The target is a TonB C-terminal domain-containing protein from Chryseobacterium: MKKYLLFILVFRAVSVAAQKDSTVVPGHQTMAVAESASTKPPEFPGGHRAFVTEVLKYFRTYPMVKAEIMSAKAVATFIVDTEGNMVDIKIESYEYKIVRDEFLRALKMVKTKWIPAEQDGKKVRNLMRQPLVFNLQ

The starting design is a 70-residue minibinder: MSRLTFPLTISDDDPDAAQARAAVRANAILDAAEALGLDVTVEVELLAPDPRRLRFRFRDDGVIRFTVRR

In silico complex, binder last:
């Protein structure tokens, strides 16, 4: 199985709907905002598992283990901008402040640039939503 | 139904560095396993000073999962 199929598996990001009209701000080209019949989602180099790996590198699990948090969910949002940077990182929902803070910190540590979303061949900003689940067994 | 478990043991004086190395190595193994059509879970035992077991498995559902075992 080739890496091409792995990269395809990352395309299920919900953010496709959000990229249609609010993310193109070149400050002069209205054509870039026209309609988006052909939209490519952002792609992390190496696919979604590589993104997960980057987050796993920085997400410190020790505080959750010491606090005996048996299960926790959180959802982050961020924008992949036209340069491939993750900006406007927020934790949209969480069950524990300690998990919120650590998820936010870990996401900010990811410096690998994304391949930006494209709309009709032009790079556009794209809102991404990333769920996280922590389990202690 | 042929799920395999690939064990690793990682030690580092800095437990955050140990976890980072675990994630990188687990991803490399999972990448190779996917290329071979194998269903592999990588289970990493982190040694002192902060012993933990981490499980890495590819799941195609878009969710970041941490599973820690004691």
């Amino acid at each position: 199985m080739k890496k091409y199929l792995l990269f395809i598996l990352v395309f299920r990001a919900v953010s496709v709907a959000a990229q249609k009209d609010s993310t193109v701000v070149p400050g002069h080209q209205t054509m870039a905002v026209a309609e988006s019949a052909s939209t490519k989602p952002p792609e992390f180099p190496g696919g979604h598992r590589a993104f997960v790996t980057e987050v796993l590198k920085y997400f410190r699990t020790y505080p959750m283990v010491k606090a005996e948090i048996m299960s926790a969910k959180a959802v982050a949002t961020f924008i992949v901008d036209t340069e491939g940077n993750m900006v406007d990182i927020k934790i949209e929902s969480y069950e524990y402040k300690i998990v919120r803070d650590e998820f936010l910190r870990a996401l900010k540590m990811v410096k690998t640039k994304w391949i930006p979303a494209e709309q009709d061949g032009k790079k556009v900003r794209n809102l991404m939503r990333q769920p996280l689940v922590f389990n202690l067994q | 139904m042929s799920r395999l478990t690939f064990p690793l043991t990682i030690s580092d004086d800095d437990p955050d560095a140990a976890q980072a190395r675990a994630a990188v190595r687990a991803n490399a193994i999972l990448d190779a396993a996917e290329a071979l059509g194998l269903d592999v879970t990588v289970e990493v035992e982190l040694l002192a000073p902060d012993p933990r077991r981490l499980r890495f498995r590819f799941r195609d559902d878009g969710v970041i999962r941490f599973t820690v075992r004691r």

The site combines a helical stretch of the target, roughly His48 to Val65, with its terminal strand, Gln130 to Gln137. The binder's first helix lies against target Arg49, Thr53, Leu56 and Lys57. Its fourth strand pairs with the target strand through backbone hydrogen bonds, placing binder Ile64, Phe66 and Val68 against the largely nonpolar surface between the target's strand and helices. All structures and outcomes here come from computational prediction, not measurement, and real binding may differ.

## Variant 1: F66S

F66S, in the binder's fourth strand, ranks lower than the starting design. Phe66 rests against target Leu56, Phe59, Thr61, Leu132 and Phe134, and with serine the binder has no reliable placement. A small polar side chain probably leaves this hydrophobic patch uncovered.

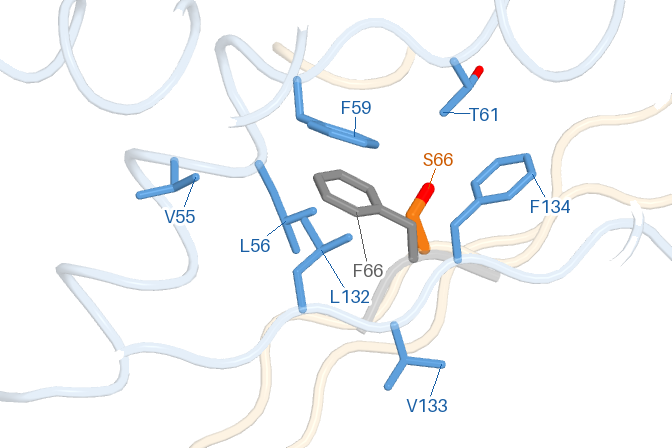
F66S near target Leu56, Phe59 and Phe134, with the old side chain gray, the new one orange and target residues blue. Each close-up shows one of several predicted models, with close polar atoms joined by dashes; some don't hold up in repeat predictions, and the text doesn't count them.

## Variant 2: I64T

With I64T, on the same strand, the modelled interface deteriorates. Ile64 contacts target Val52, Val55, Gln130 and Leu132, whereas the threonine variant cannot be docked with confidence. Threonine keeps the branching that suits a strand, so the likely problem is its smaller size and polar hydroxyl.

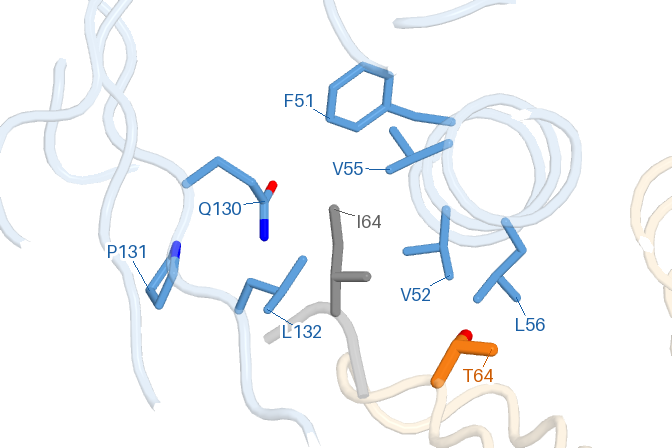
I64T laid onto the earlier pose, beside target Val52, Val55 and Leu132.

## Variant 3: F58R

F58R, in the loop before the binder's fourth strand, ranks higher and becomes the current lead. Both side chains lie against target Arg49, although arginine brings a like charge close to it. Binder Gly62 gains a backbone hydrogen bond to target His48, while binder Asn27, Leu30 and Asp31 lose their contacts with Arg49. These mixed changes do not readily explain the gain.

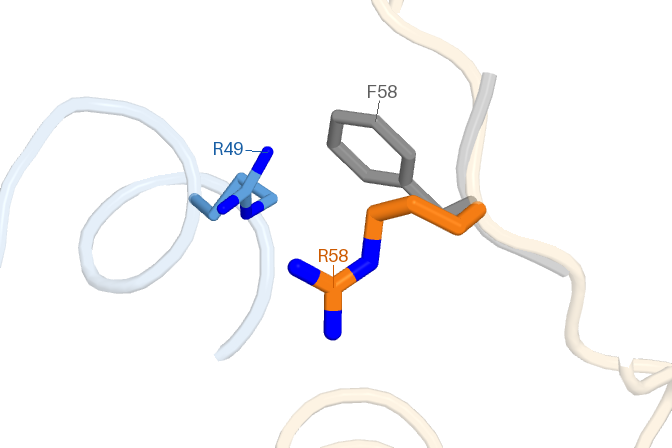
F58R beside target Arg49, with the old binder laid onto the new pose.

## Variant 4: F66R

The modelled interface deteriorates sharply with F66R. The aromatic contacts around target Leu56, Phe59 and Phe134 give way to an uncertain pose. Arginine has ample length, but burying its charge among these nonpolar residues is probably costly.

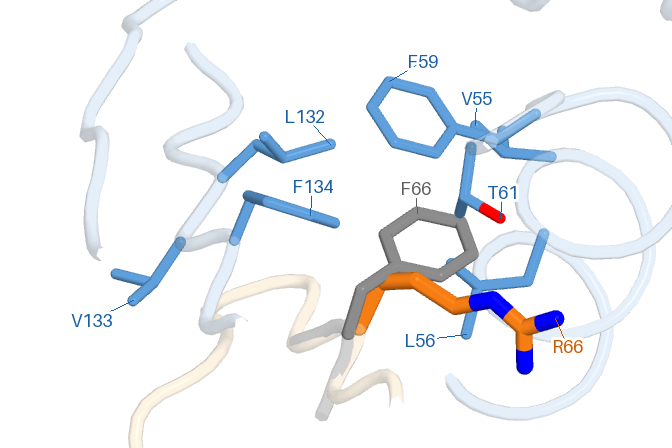
F66R among target Leu56, Phe59, Leu132 and Phe134.

## Variant 5: V63G

V63G, just before the binder's fourth strand, ranks far below the current lead. Valine covers target Pro131, Leu132 and Val133, and no dependable complex emerges without it. Glycine removes that packing and may also loosen the backbone where strand pairing begins.

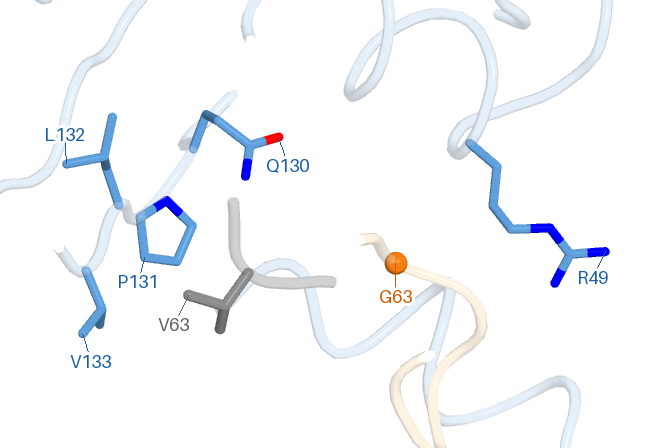
V63G laid onto the earlier pose, near target Pro131, Leu132 and Val133.

## Variant 6: Q19S and I64V

Q19S in the binder's first helix and I64V in its fourth strand together rank far lower. Gln19 hydrogen-bonds to target Thr61 and the backbone of Leu56, Phe59 and Thr61, while Ile64 supplies nonpolar packing. With both shortened, the pose is unresolved. Serine may not reach those partners and valine may leave a gap, but their effects cannot be separated.

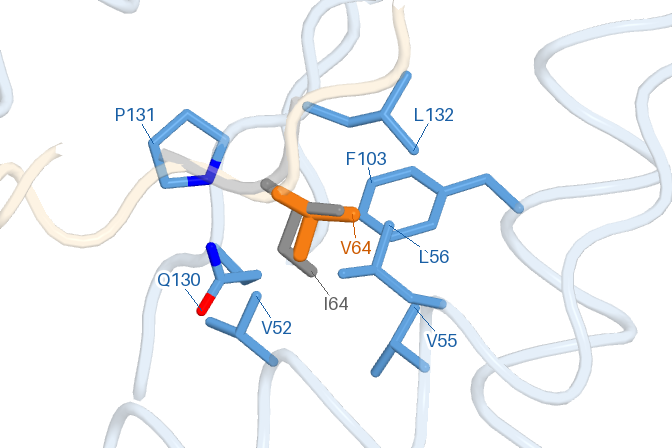
I64V near target Val52, Val55, Leu56 and Leu132.

## Variant 7: A23M

Making A23M in the binder's first helix lowers the ranking. Methionine touches target Leu56 and Lys57 as alanine does, but binder Val24 loses its contact with Lys57, and binder Gly62 its bond to target His48. The long side chain may nudge the helix out of position.

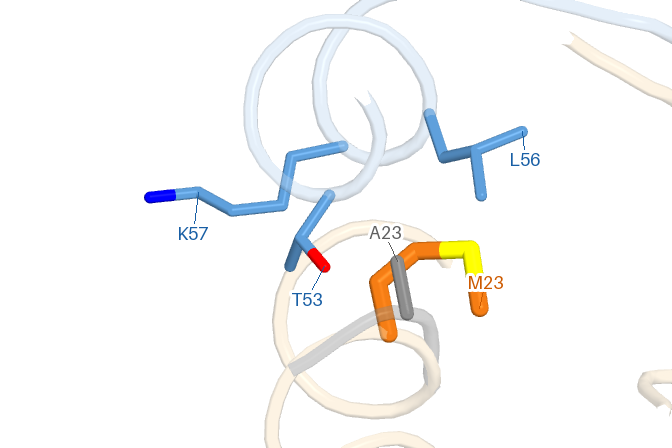
A23M against target Thr53, Leu56 and Lys57.

## Variant 8: A28Q

The modelled interface improves with A28Q, also in the first helix, and the substitution is kept. Neither residue touches the target consistently, but binder Asp31 regains its salt bridge to target Arg49. The benefit appears indirect, perhaps through how the helix sits.

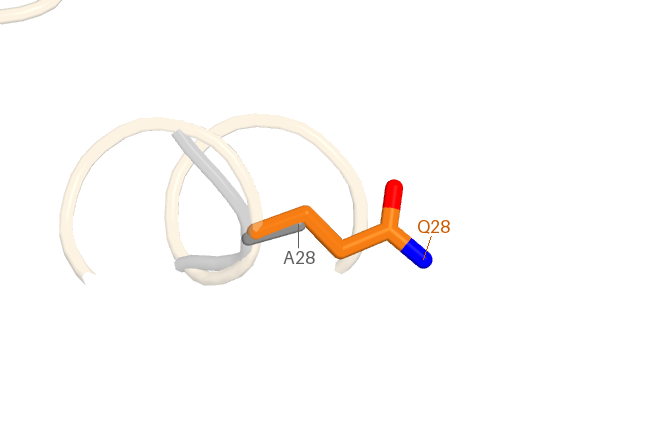
A28Q with the old binder laid onto the new pose and no target residue close enough to draw.

## Variant 9: R25D and F66L

Combining R25D in the first helix with F66L in the fourth strand gives a higher-ranking design, and both enter the current lead. Binder position 25 has no persistent target contact before or after. Leu66 keeps the strand pairing and contacts target Leu56, Phe59 and Phe134, suggesting that this patch needs no aromatic ring. Binder Ile64 now reaches Leu56, and binder Asp60 replaces Asp31 in a salt bridge to target Arg49. Neither substitution can be credited alone.

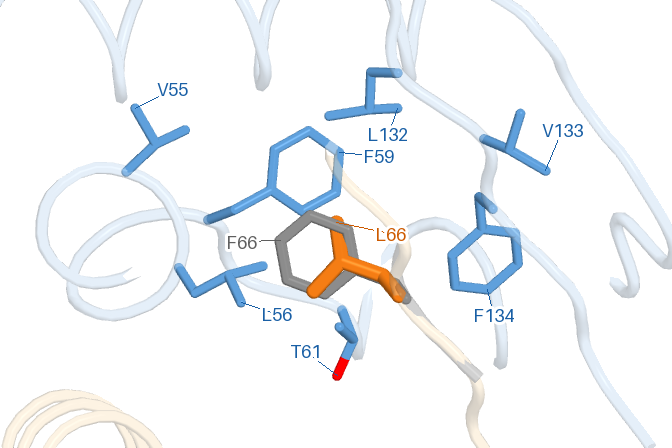
F66L beside target Leu56, Phe59 and Phe134.

## Variant 10: V24A

V24A, in the first helix, causes a large deterioration of the modelled interface. Valine leans on target Lys57, and trimming it leaves the binder without a convincing pose. The hydrocarbon part of that lysine probably offers a packing surface that alanine cannot reach from here.

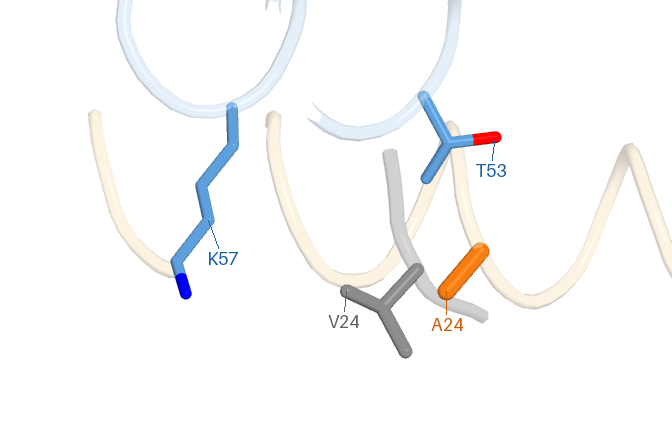
V24A near target Thr53 and Lys57.

## Variant 11: A23V

The neighboring substitution A23V ranks higher and is carried forward. Valine retains target Leu56 and Lys57 and adds Thr53, although binder Phe56 loses touch with target Leu56. Given the methionine result, compact bulk seems to fit here better than a long chain.

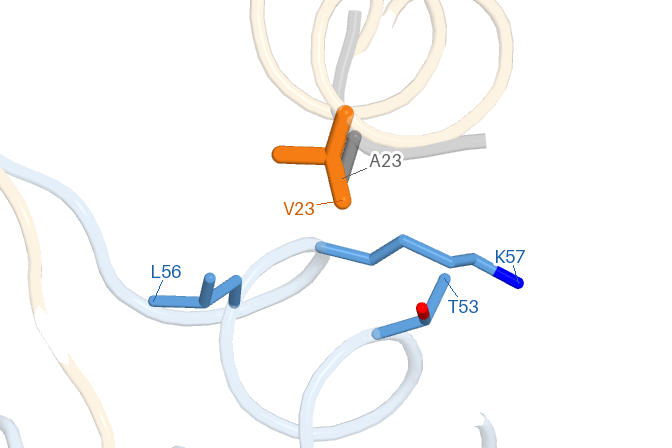
A23V against target Thr53, Leu56 and Lys57.

## Variant 12: D16W

D16W, early in the binder's first helix, ranks below the current lead. Both residues lie against target Arg60, so the large ring gains no new partner. Losing a negative charge near that arginine may matter, though no salt bridge is modelled there.

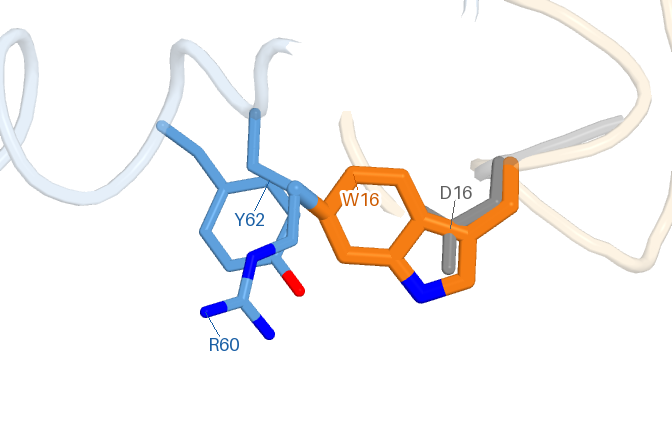
D16W near target Arg60 and Tyr62, with the old binder laid onto the new pose.

## Variant 13: E34D and L54V

With E34D in the first helix and L54V in the third strand, the modelled interface deteriorates greatly. Asp34 preserves the salt bridge to target Arg49, and Val54 loses only a glancing contact with target Thr61. The contacts do not account for so large a drop, and either substitution could be responsible.

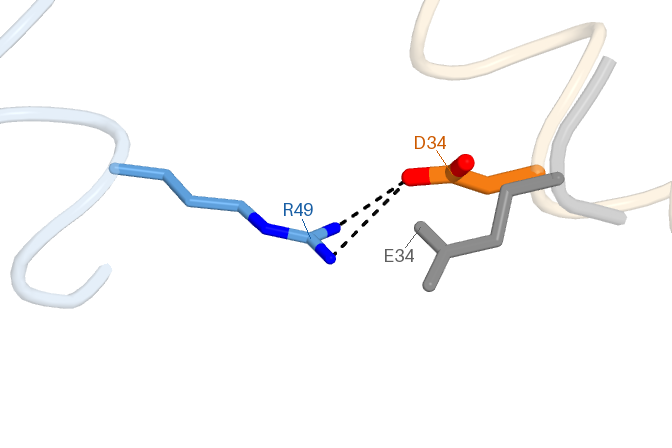
E34D beside target Arg49.

## Variant 14: D60F

D60F, in the loop before the binder's fourth strand, ranks far lower. Aspartate forms a salt bridge with target Arg49, which phenylalanine cannot do, and the binder's placement becomes uncertain. The charge pair may hold this loop against the target.

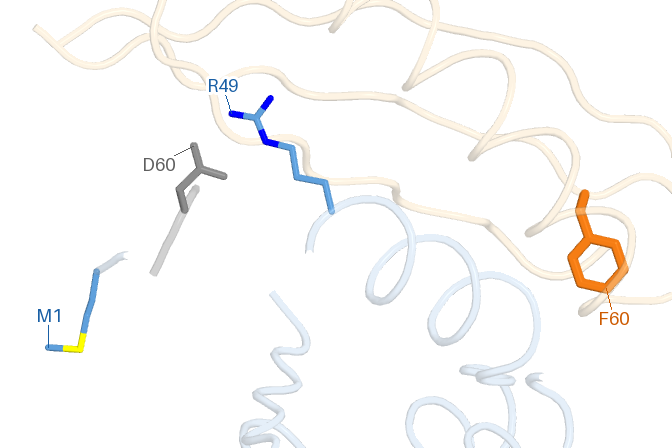
D60F laid onto the earlier pose, near target Met1 and Arg49.

## Variant 15: N27V

N27V, in the first helix, leaves the ranking essentially unchanged and is not adopted. A hydrogen bond to target Thr53 becomes a packing contact, and binder Leu66 picks up target Leu132. Threonine offers both a hydroxyl and a methyl group, which may explain why either partner serves.

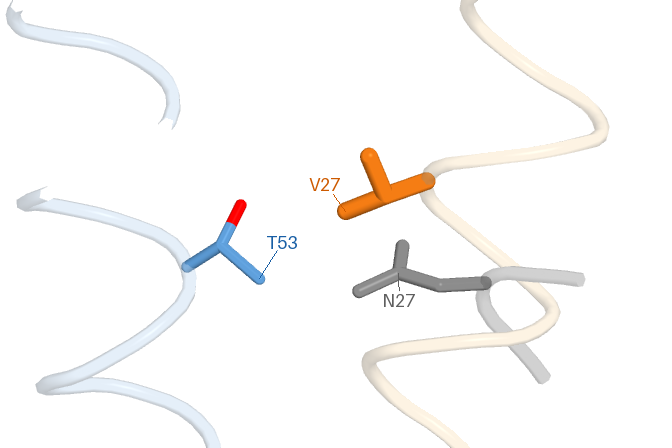
N27V beside target Thr53.

## Variant 16: D60L

The modelled interface deteriorates steeply with D60L. The salt bridge to target Arg49 is removed, and no trustworthy pose remains. Leucine roughly resembles aspartate in shape, which points to charge or polarity as the missing property.

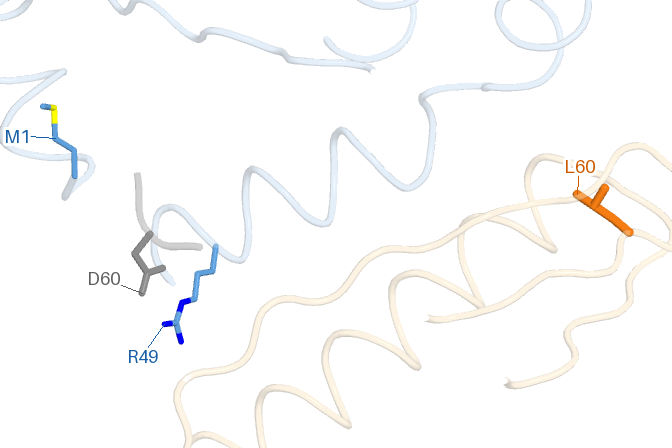
D60L laid onto the earlier pose, with target Met1 and Arg49.

## Variant 17: D60S and R69Y

D60S in the loop, paired with R69Y in the fourth strand, ranks lower. Ser60 gives up the bridge to target Arg49 and only grazes target Lys3. Tyr69 makes fuller contact with target Gln137 than arginine does, while binder Leu66 loses target Phe59. The missing salt bridge is a plausible cause, though this pair does not isolate it.

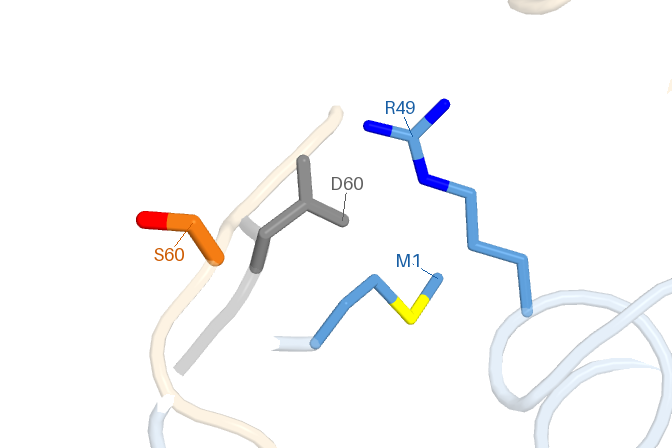
D60S near target Met1 and Arg49.

## Variant 18: G62N and I64Y

Together, G62N in the loop and I64Y in the fourth strand rank far lower. In the current lead, the Gly62 backbone hydrogen-bonds to target Gln130, and Ile64 nestles among target Val52, Val55, Leu56 and Leu132. The variant has no well-defined pose. Tyrosine may overfill the pocket, asparagine may disturb the loop, or both.

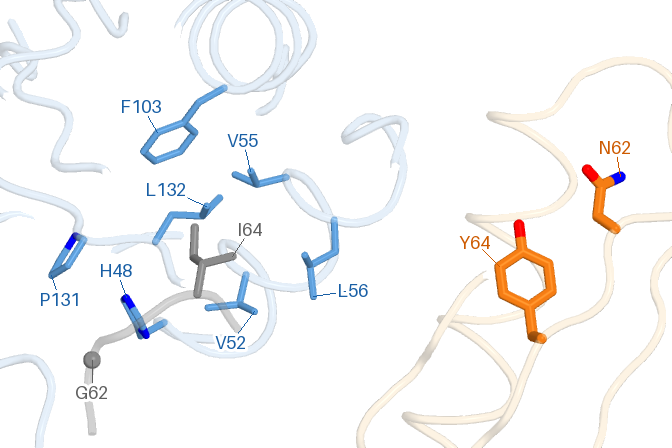
I64Y and G62N laid onto the earlier pose, near target His48, Val52, Val55 and Leu132.

## Variant 19: D60Y

D60Y falls far below the current lead in the ranking. As with phenylalanine and leucine, the charge pairing with target Arg49 is gone and the complex cannot be placed reliably. Tyrosine's hydroxyl appears to be no substitute for a carboxylate.

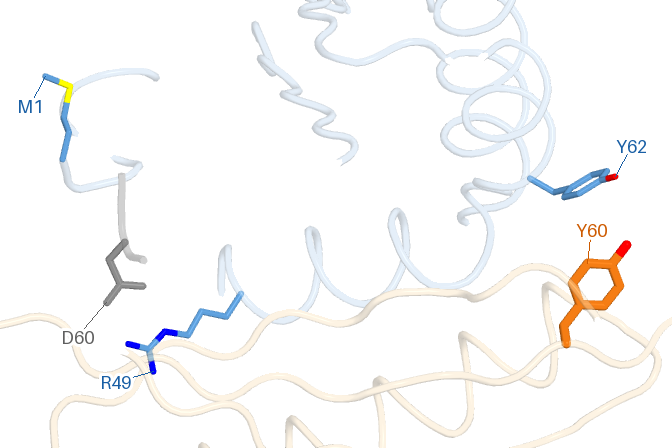
D60Y laid onto the earlier pose, near target Met1, Arg49 and Tyr62.

## The final design

The best design is variant 11, which carries A23V, R25D, A28Q, F58R and F66L. It ranks far higher than the start, and its interface is predicted with confidence.

Its sequence is: MSRLTFPLTISDDDPDAAQARAVVDANQILDAAEALGLDVTVEVELLAPDPRRLRFRRRDDGVIRLTVRR

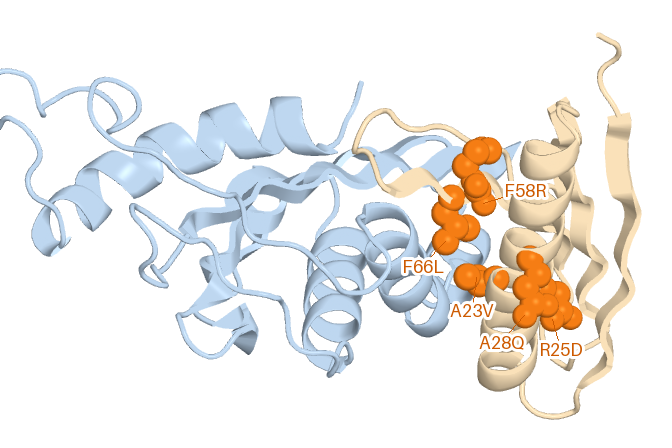
The final complex, with the target pale blue, the binder pale orange and side chains that differ from the start as orange spheres.

## What this target wants

The predictions favor a binder strand that pairs with target Pro131 to Gln137 through the backbone of positions 64, 66 and 68, and presents hydrophobic side chains. Binder Val63 and Ile64 are worth preserving, and position 66 accepts leucine or phenylalanine. Glycine at 63, threonine at 64, and serine or arginine at 66 are disfavored. Valine and tyrosine at 64 also fare poorly, though each is seen only alongside another substitution.

On the binder's helix, the predictions favor compact nonpolar residues against target Thr53, Leu56 and Lys57: valine outranks alanine at both 23 and 24, while methionine at 23 does not help. Position 27 tolerates asparagine or valine. Binder Gln19 offers hydrogen bonds to the target backbone, although its contribution is not isolated, and aspartate is preferred to tryptophan at 16.

Around target Arg49, the favored arrangement has binder Glu34 and Asp60 forming salt bridges, with Arg58 alongside despite its like charge. Every variant that replaces Asp60 ranks lower, so the predictions favor keeping an acidic side chain there and avoiding bulky hydrophobic or aromatic ones.